An exposed leucine on a strand of KhpA, a bacterial RNA-binding protein, offers a binder two things at once: a hydrophobic side chain to cover and a backbone to pair with. The binder here is a 116-residue nanobody. Structures and outcomes alike are computed, not measured, with each effect drawn from a comparison of predicted interfaces.

Target sequence: MKEFIEYLVKQLVNKPDEVEVDETADNGSFAYKIKVANEDMGIVIGKEGKNIKSIRNLAKSKAIKENIRINIELLETSEVM

Starting nanobody: EVQLVESGGGLVQPGRSLTLSCAASGFTLSGPYVGWYRQAPGKQRELVAAIYGSHINYADSVKGRFTISRDNAKNSIYLQMNSLRPEDTALYYCAAFDGSSLDLYWGQGTQVTVSS

Folding the sequences together gives this model.
Amino acid sequence: MKEFIEYLVKQLVNKPDEVEVDETADNGSFAYKIKVANEDMGIVIGKEGKNIKSIRNLAKSKAIKENIRINIELLETSEVM
Amino acid sequence: EVQLVESGGGLVQPGRSLTLSCAASGFTLSGPYVGWYRQAPGKQRELVAAIYGSHINYADSVKGRFTISRDNAKNSIYLQMNSLRPEDTALYYCAAFDGSSLDLYWGQGTQVTVSS
Repeated sequence: MKEFIEYLVKQLVNKPDEVEVDETADNGSFAYKIKVANEDMGIVIGKEGKNIKSIRNLAKSKAIKENIRINIELLETSEVM
Repeated sequence: EVQLVESGGGLVQPGRSLTLSCAASGFTLSGPYVGWYRQAPGKQRELVAAIYGSHINYADSVKGRFTISRDNAKNSIYLQMNSLRPEDTALYYCAAFDGSSLDLYWGQGTQVTVSS
């Protein structure tokens, strides 16, 4: 799942080397926290949030197939933004 | 509880100016995505102006006439609308993205009517 989310995000951004996805297990579910370069934040979110919502929908469909529960968050970038 | 409240709409003559304001409570508008959308009667909601991280994007129809700005101290964003035209008549919405829910929050809208 982590690698799947990383792959999707890396295909959208200008700085794929700065993409980080943190996986945390929490009592039968998994939390995925996405971090991208500041300049890529608008690309990942997309117009009206459509890009990030599409990533969430694909990941949730995969989670159903794998019989796991997931939560996805997009972290704010560093204070430099 | 997240709230976005727009203000500054009204009835104005073509060629005049308005400044729209959007104040937030329950979260910070300094986040990665804030913007203004509008919806005219019988049309789909369209992007007017947005701030994406360090980028500002405008719809082609408003470039050079509208300016988006952000005041982090007041937790607010603004839309300066100059040289208004009848086709700018719409309900104007403030929008902000929440990274935890991955949802876009919307205000109730403020009406702008440009007519002779």

Numbering is sequential along each chain, with no antibody scheme, and all mutations are in the binder. The leucine is target L74. At the start, G99 in CDR3 pairs with its backbone, while binder F97 and L102 cover it and nearby target I45, I52 and I72. CDR1 and CDR2 meet the target helix carrying M41 and G42.

After V34A and Y52V, the binder is predicted to bind more loosely than the start, which remains the running best. V34 in CDR1 has no steady target contact, and Y52 in CDR2 rests on target G42. Both side chains shrink, but the candidate cannot be placed reliably, so the cause stays open.

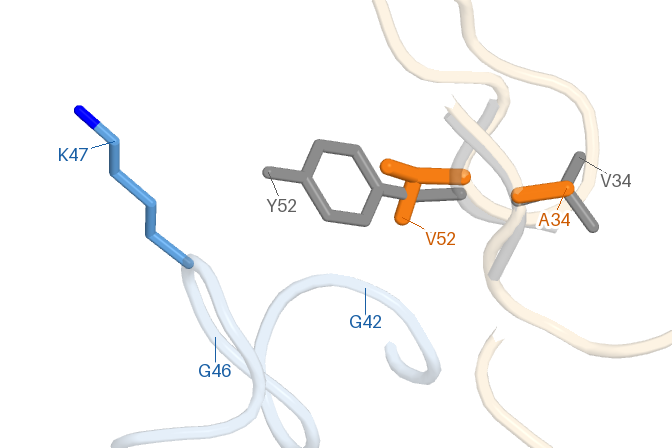
Y52V and V34A laid onto the earlier pose near target G42, G46 and K47, with old side chains gray, new ones orange and target residues blue. Only one of the repeated predictions is pictured each time, with dashes for its possible hydrogen bonds; the text goes by what most predictions agree on, which may be fewer bonds.

The mutant P32K with G99Q is classified as strongly affinity-enhancing in the prediction and becomes the running best. In CDR1, P32 touches target M41, I45 and E76, whereas K32 concentrates on E76 and forms a salt bridge. Q99 keeps glycine's backbone pairing, adds packing against target L74 and E76, and hydrogen-bonds to the target L75 backbone. Charge pairing and fuller packing may both help, but their shares cannot be separated.

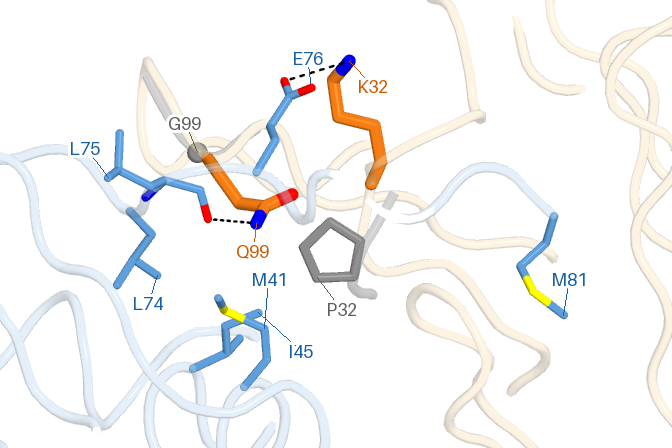
P32K and G99Q beside target M41, I45, L74, L75, E76 and M81.

K32N with L102E is predicted to weaken binding greatly. No dependable pose emerges. Asparagine removes the charge that pairs with target E76, and glutamate puts a charge where leucine meets target I52, R56, I72 and L74, a mostly hydrophobic patch. Either could be costly.

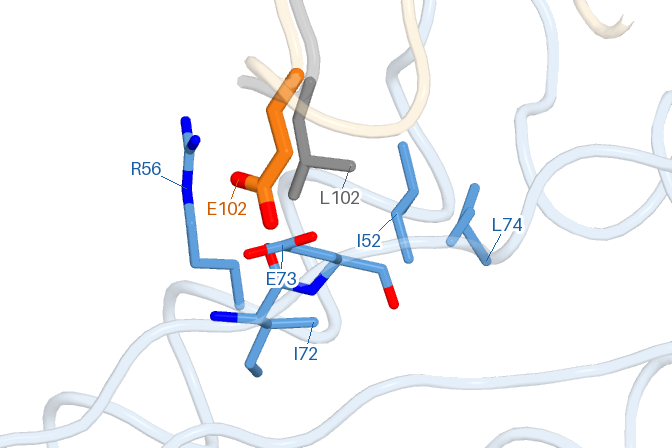
L102E laid onto the earlier pose among target I52, R56, I72, E73 and L74.

Note: Y52V with G53F is expected to weaken the complex substantially. In the running best, Y52 lies against target N38, M41 and T77 and hydrogen-bonds to the backbones of L75 and T77. Valine keeps only the N38 contact. F53 reaches target E76 and E79, but binder K32 loses its packing on the former and binder S54 its hydrogen bonds to the latter, so the added ring may crowd its neighbours.

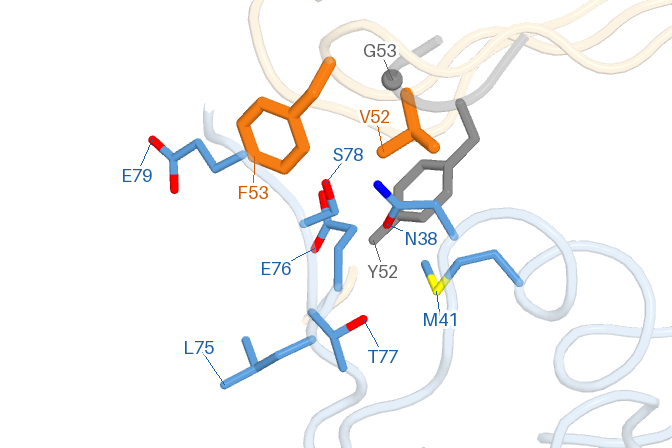
Y52V and G53F near target N38, M41 and the loop from L75 to E79.

Scoring G31H with L102D suggests much poorer predicted binding. Where glycine makes little contact, H31 bonds to the target T77 backbone and touches V80. D102 gains a salt bridge with target R56 but gives up leucine's contacts with I72 and L74, and binder Q99 loses its backbone pairing. The new polar contacts apparently fail to make up for a loosened hold on the strand.

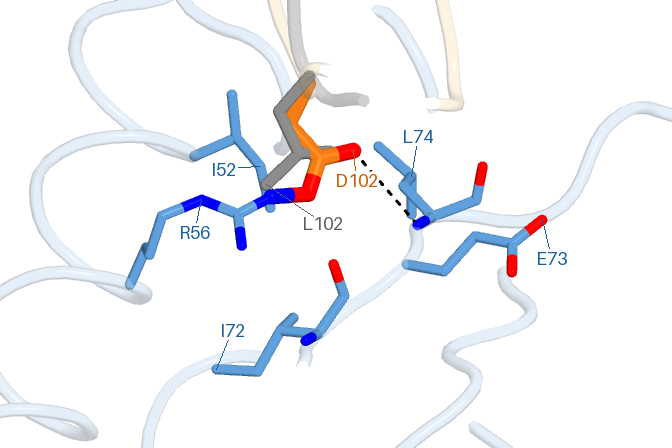
L102D among target I52, R56, I72, E73 and L74.

In silico, Y33T with Y52M should lower affinity sharply. Y33 in CDR1 covers target M41, G42 and I45, and binder Y52 covers the adjoining surface. A flat ring suits a helix face left open by glycine, so losing it may matter, though the candidate has no trustworthy pose to show this.

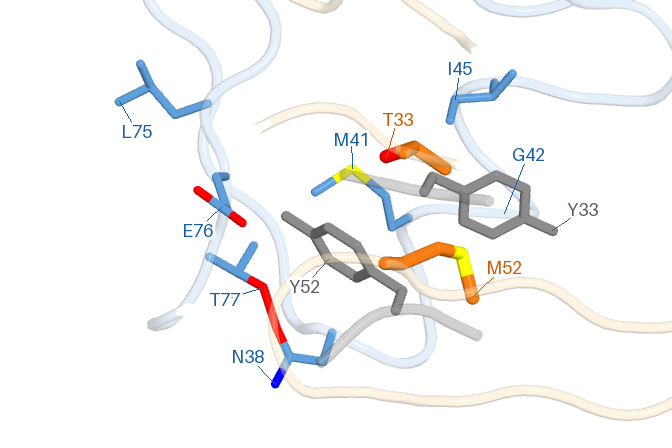
Y33T and Y52M near target N38, M41, G42, I45 and T77.

After H55T and S100V, the binder is predicted to bind about as before, and neither mutation is kept. T55 in CDR2 touches target N38 and E39 just as histidine does. V100 in CDR3 settles against target E73, which serine only grazes, without an evident net benefit.

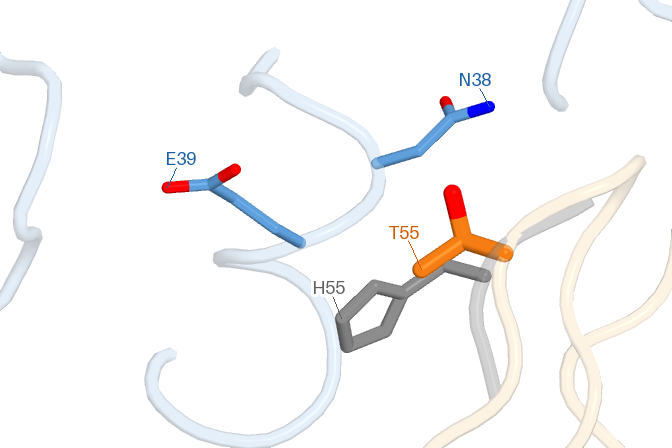
H55T beside target N38 and E39.

For the mutant S54L with F97M, the computed classification is strongly affinity-reducing. L54 touches target E79 and M81 but loses both of serine's hydrogen bonds to E79. M97 keeps target I45 and I52 yet misses L74, which phenylalanine reaches. Either loss could outweigh the contacts gained elsewhere by binder G31 and Y37.

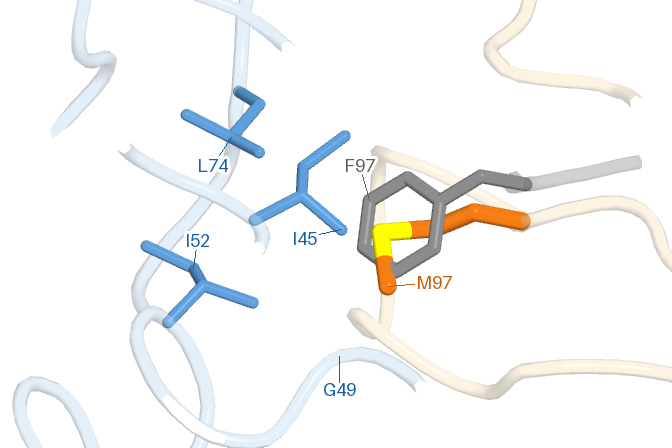
F97M among target I45, G49, I52 and L74.

Y52F with S100K improves predicted binding, and both enter the running best. F52 gives up tyrosine's hydrogen bonds but stays on target N38, M41 and T77 and adds E76. K100 makes fuller contact with target E73 than serine, though without a salt bridge, and binder G31 gains a backbone pairing with target T77. The hydroxyl seems dispensable, but the gain cannot be assigned to one mutation.

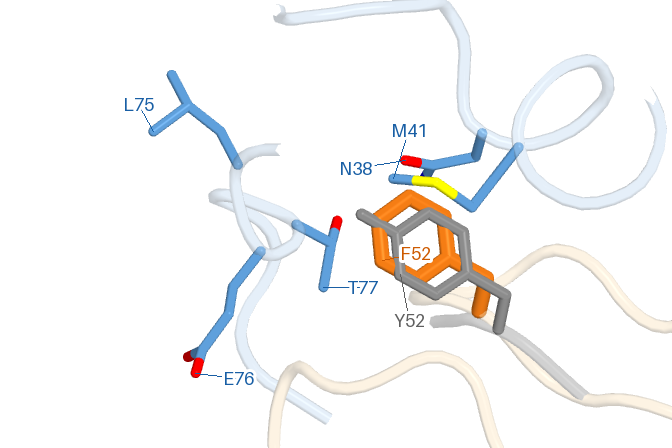
Y52F among target N38, M41, L75, E76 and T77.

Note: F97E is expected to weaken the complex severely. Phenylalanine sits among target I45, I52 and L74, and with glutamate the model finds no convincing placement. The likely reason is that a carboxylate would have to shed its water in a hydrocarbon pocket that offers no polar partner.

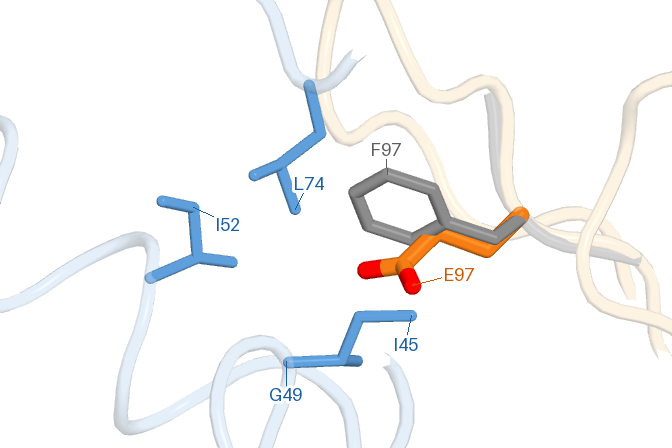
F97E laid onto the earlier pose among target I45, G49, I52 and L74.

Scoring K100Y suggests better binding in the model, and this candidate becomes the running best. Both side chains lie against target E73, so a positive charge appears unnecessary there. Binder F97 now reaches target M41 and binder Q99 bonds to the target E76 backbone, while binder L102 leaves E73. The broad ring may help seat CDR3 as a whole.

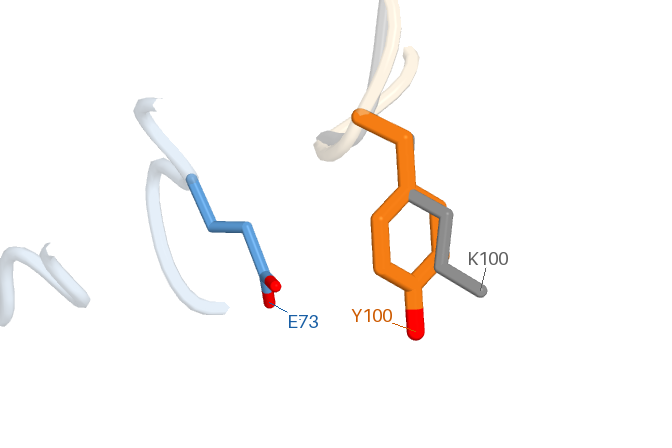
K100Y beside target E73.

In silico, F52V with H55T should lower affinity considerably. V52 keeps target N38, M41 and T77 but loses E76, while T55 retains histidine's partners. Further off, binder K32 stops packing against target E76, binder F97 leaves target M41, and framework N72 loses its bond to the target M81 backbone. The damage may be spread across several small losses.

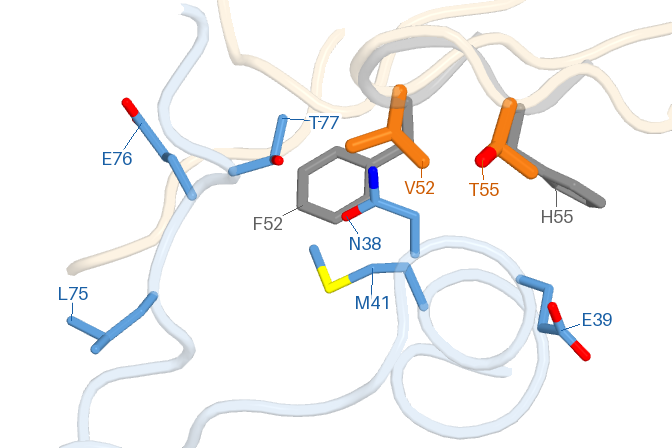
F52V and H55T near target N38, E39, M41, E76 and T77.

After Q99N, the binder is expected to bind much as before, so glutamine stays. The shorter amide trades packing and a hydrogen bond at target E76 for similar contacts at L74. The main-chain pairing with L74 survives, which probably explains why either length serves.

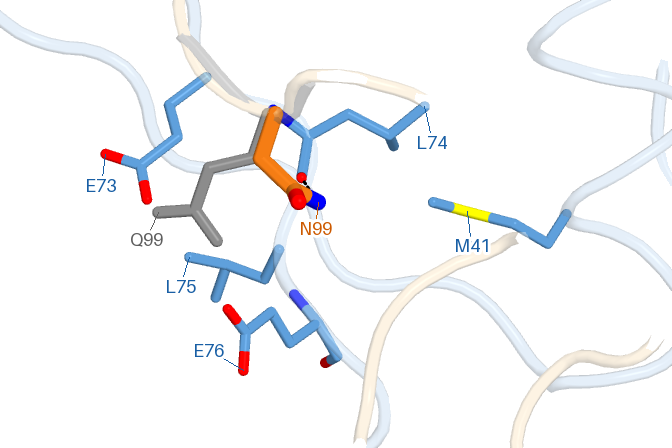
Q99N near target M41 and E73 through E76.

The mutant L104N is classified by the prediction as strongly affinity-reducing. Leucine, in CDR3, leans on target E48. Asparagine keeps that contact and adds a hydrogen bond to its backbone, but the pose shifts: binder K32 loses its salt bridge to target E76, and binder G31 its pairing with target T77. One local bond seems a poor exchange for these distant ones.

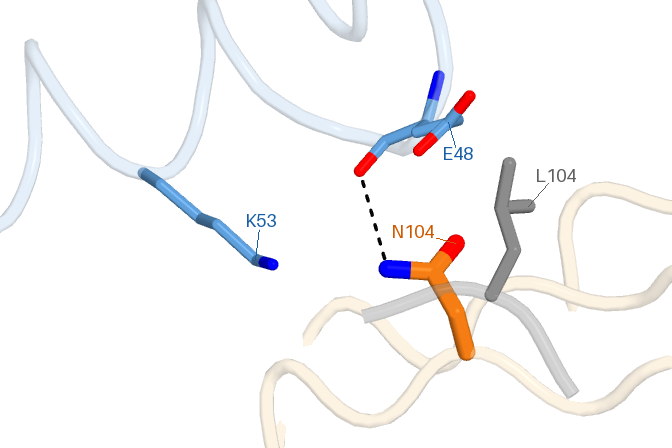
L104N near target E48 and K53, with the old binder laid onto the new pose.

Y100I with L104V weakens modelled binding by a wide margin. I100 loses tyrosine's contact with target E73 and only brushes I72, while V104 still touches target E48. The two contacts that arrived with K100Y disappear. This points toward position 100, although the shorter side chain at 104 may contribute.

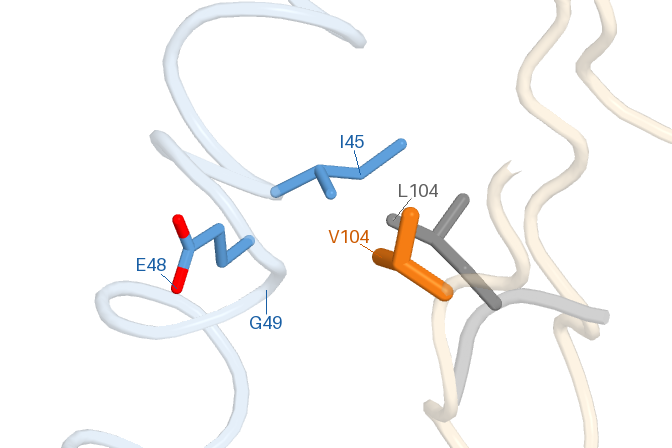
L104V near target I45, E48 and G49.

Note: F52H with S54N is expected to weaken the complex. H52 hydrogen-bonds to target N38 and the T77 backbone but loses phenylalanine's contact with E76. N54 stays against target M81 and also bonds to N38, abandoning serine's bonds to E79. The new bonds seem worth less than the contacts they replace on the target's acidic loop.

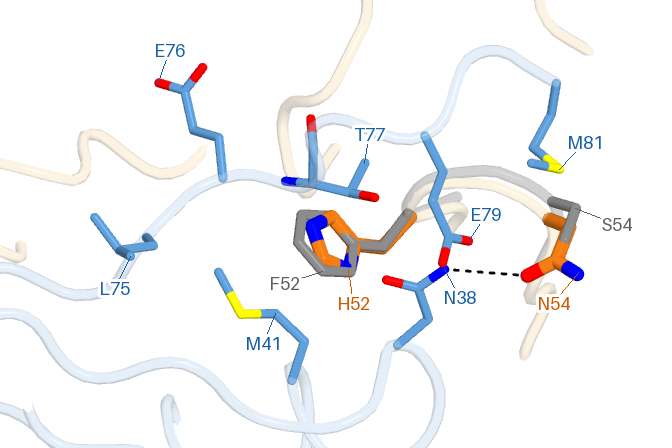
F52H and S54N near target N38, M41, E76, T77, E79 and M81.

Scoring F52T with Y100T predicts far poorer binding. T52 holds target N38, M41 and T77 but not E76, T100 scarcely reaches target E73, and binder F97 loses target M41. Two small branched side chains probably cover too little of the surface that the rings occupy.

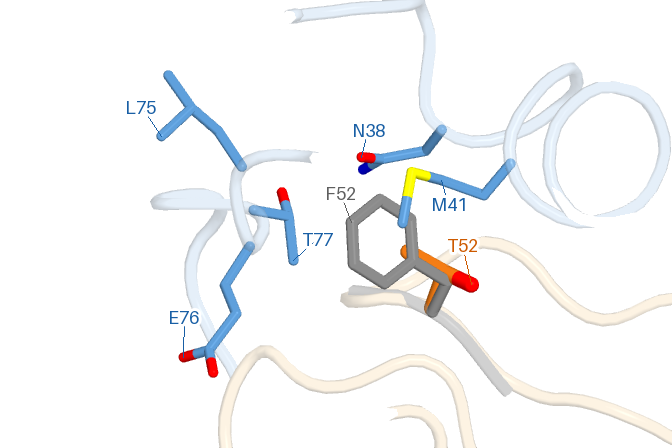
F52T among target N38, M41, L75, E76 and T77.

In silico, G31Y with H55Y should lower affinity steeply. In the running best, G31 pairs with the target T77 backbone and binder H55 rests against target N38 and E39. Added bulk may obstruct either approach, but the candidate's pose is too uncertain to tell.

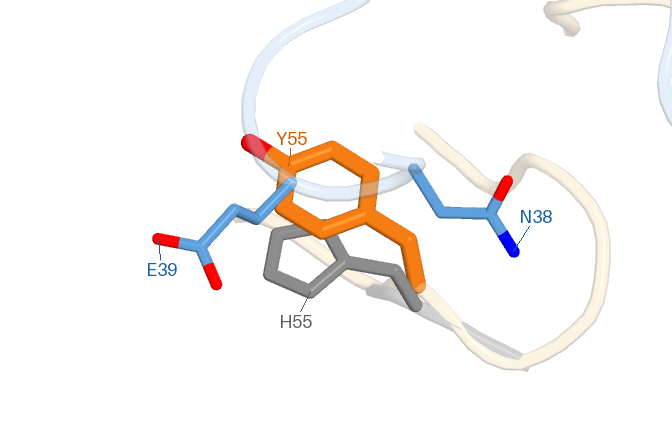
H55Y laid onto the earlier pose beside target N38 and E39.

After F52V and H55V, predicted binding is about the same, and the running best stands. V52 loses target E76, V55 keeps target N38 and E39, and binder N72, F97 and Q99 each drop a contact. The pattern resembles that of F52V with H55T, which fares far worse, and the contacts do not clearly explain the difference. A ring at position 52 is evidently not always required.

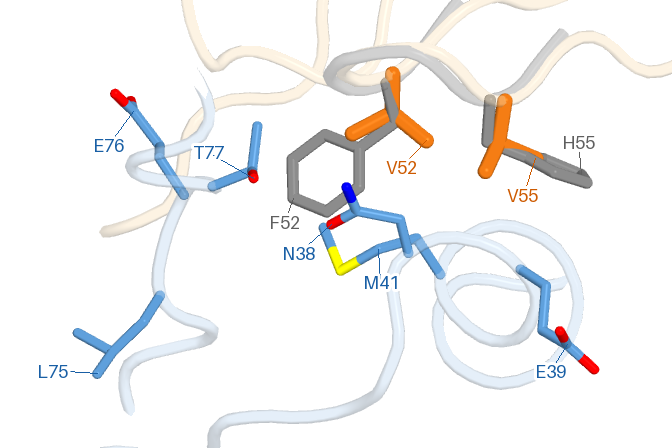
F52V and H55V near target N38, E39, M41, E76 and T77.

The best design overall is the K100Y candidate. It differs from the start by P32K, Y52F, G99Q and S100Y, is predicted to bind far better, and has a confidently modelled interface.

Final sequence: EVQLVESGGGLVQPGRSLTLSCAASGFTLSGKYVGWYRQAPGKQRELVAAIFGSHINYADSVKGRFTISRDNAKNSIYLQMNSLRPEDTALYYCAAFDQYSLDLYWGQGTQVTVSS

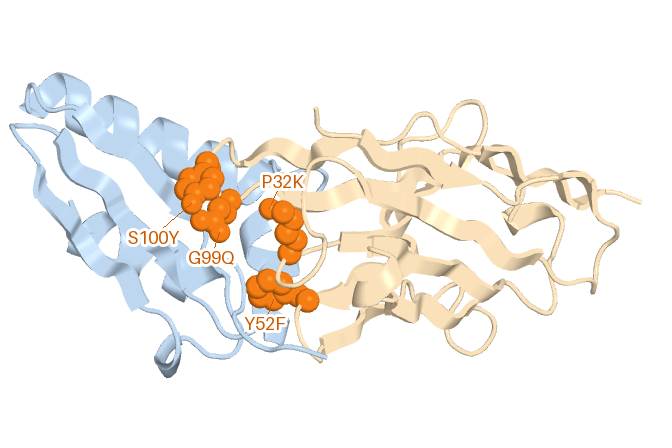
The whole final complex, with the target pale blue, the binder pale orange and the side chains that differ from the start as orange spheres.

The predictions favor a binder whose CDR3 covers the hydrophobic patch around target L74 and pairs with its backbone. On the binder, that means phenylalanine at 97, leucine at 102, and glutamine or asparagine at 99. Tyrosine at 100 does better than lysine against target E73, and leucine at 104 does much better than asparagine against target E48. Charges belong at the rim, where binder K32, R45 and D103 pair with target E76, E48 and K53 respectively.

In CDR1 and CDR2, where the evidence comes from paired mutations, the favored arrangement has glycine at 31 against the target T77 backbone, tyrosine at 33 over the helix, and serine at 54 bonded to target E79. Phenylalanine is the safest choice at 52, since valine holds level only alongside valine at 55. The predictions argue against acidic residues at 97 or 102, bulky rings at 31 or 53, and new polar contacts that come at the expense of the hydrophobic core or the backbone pairings.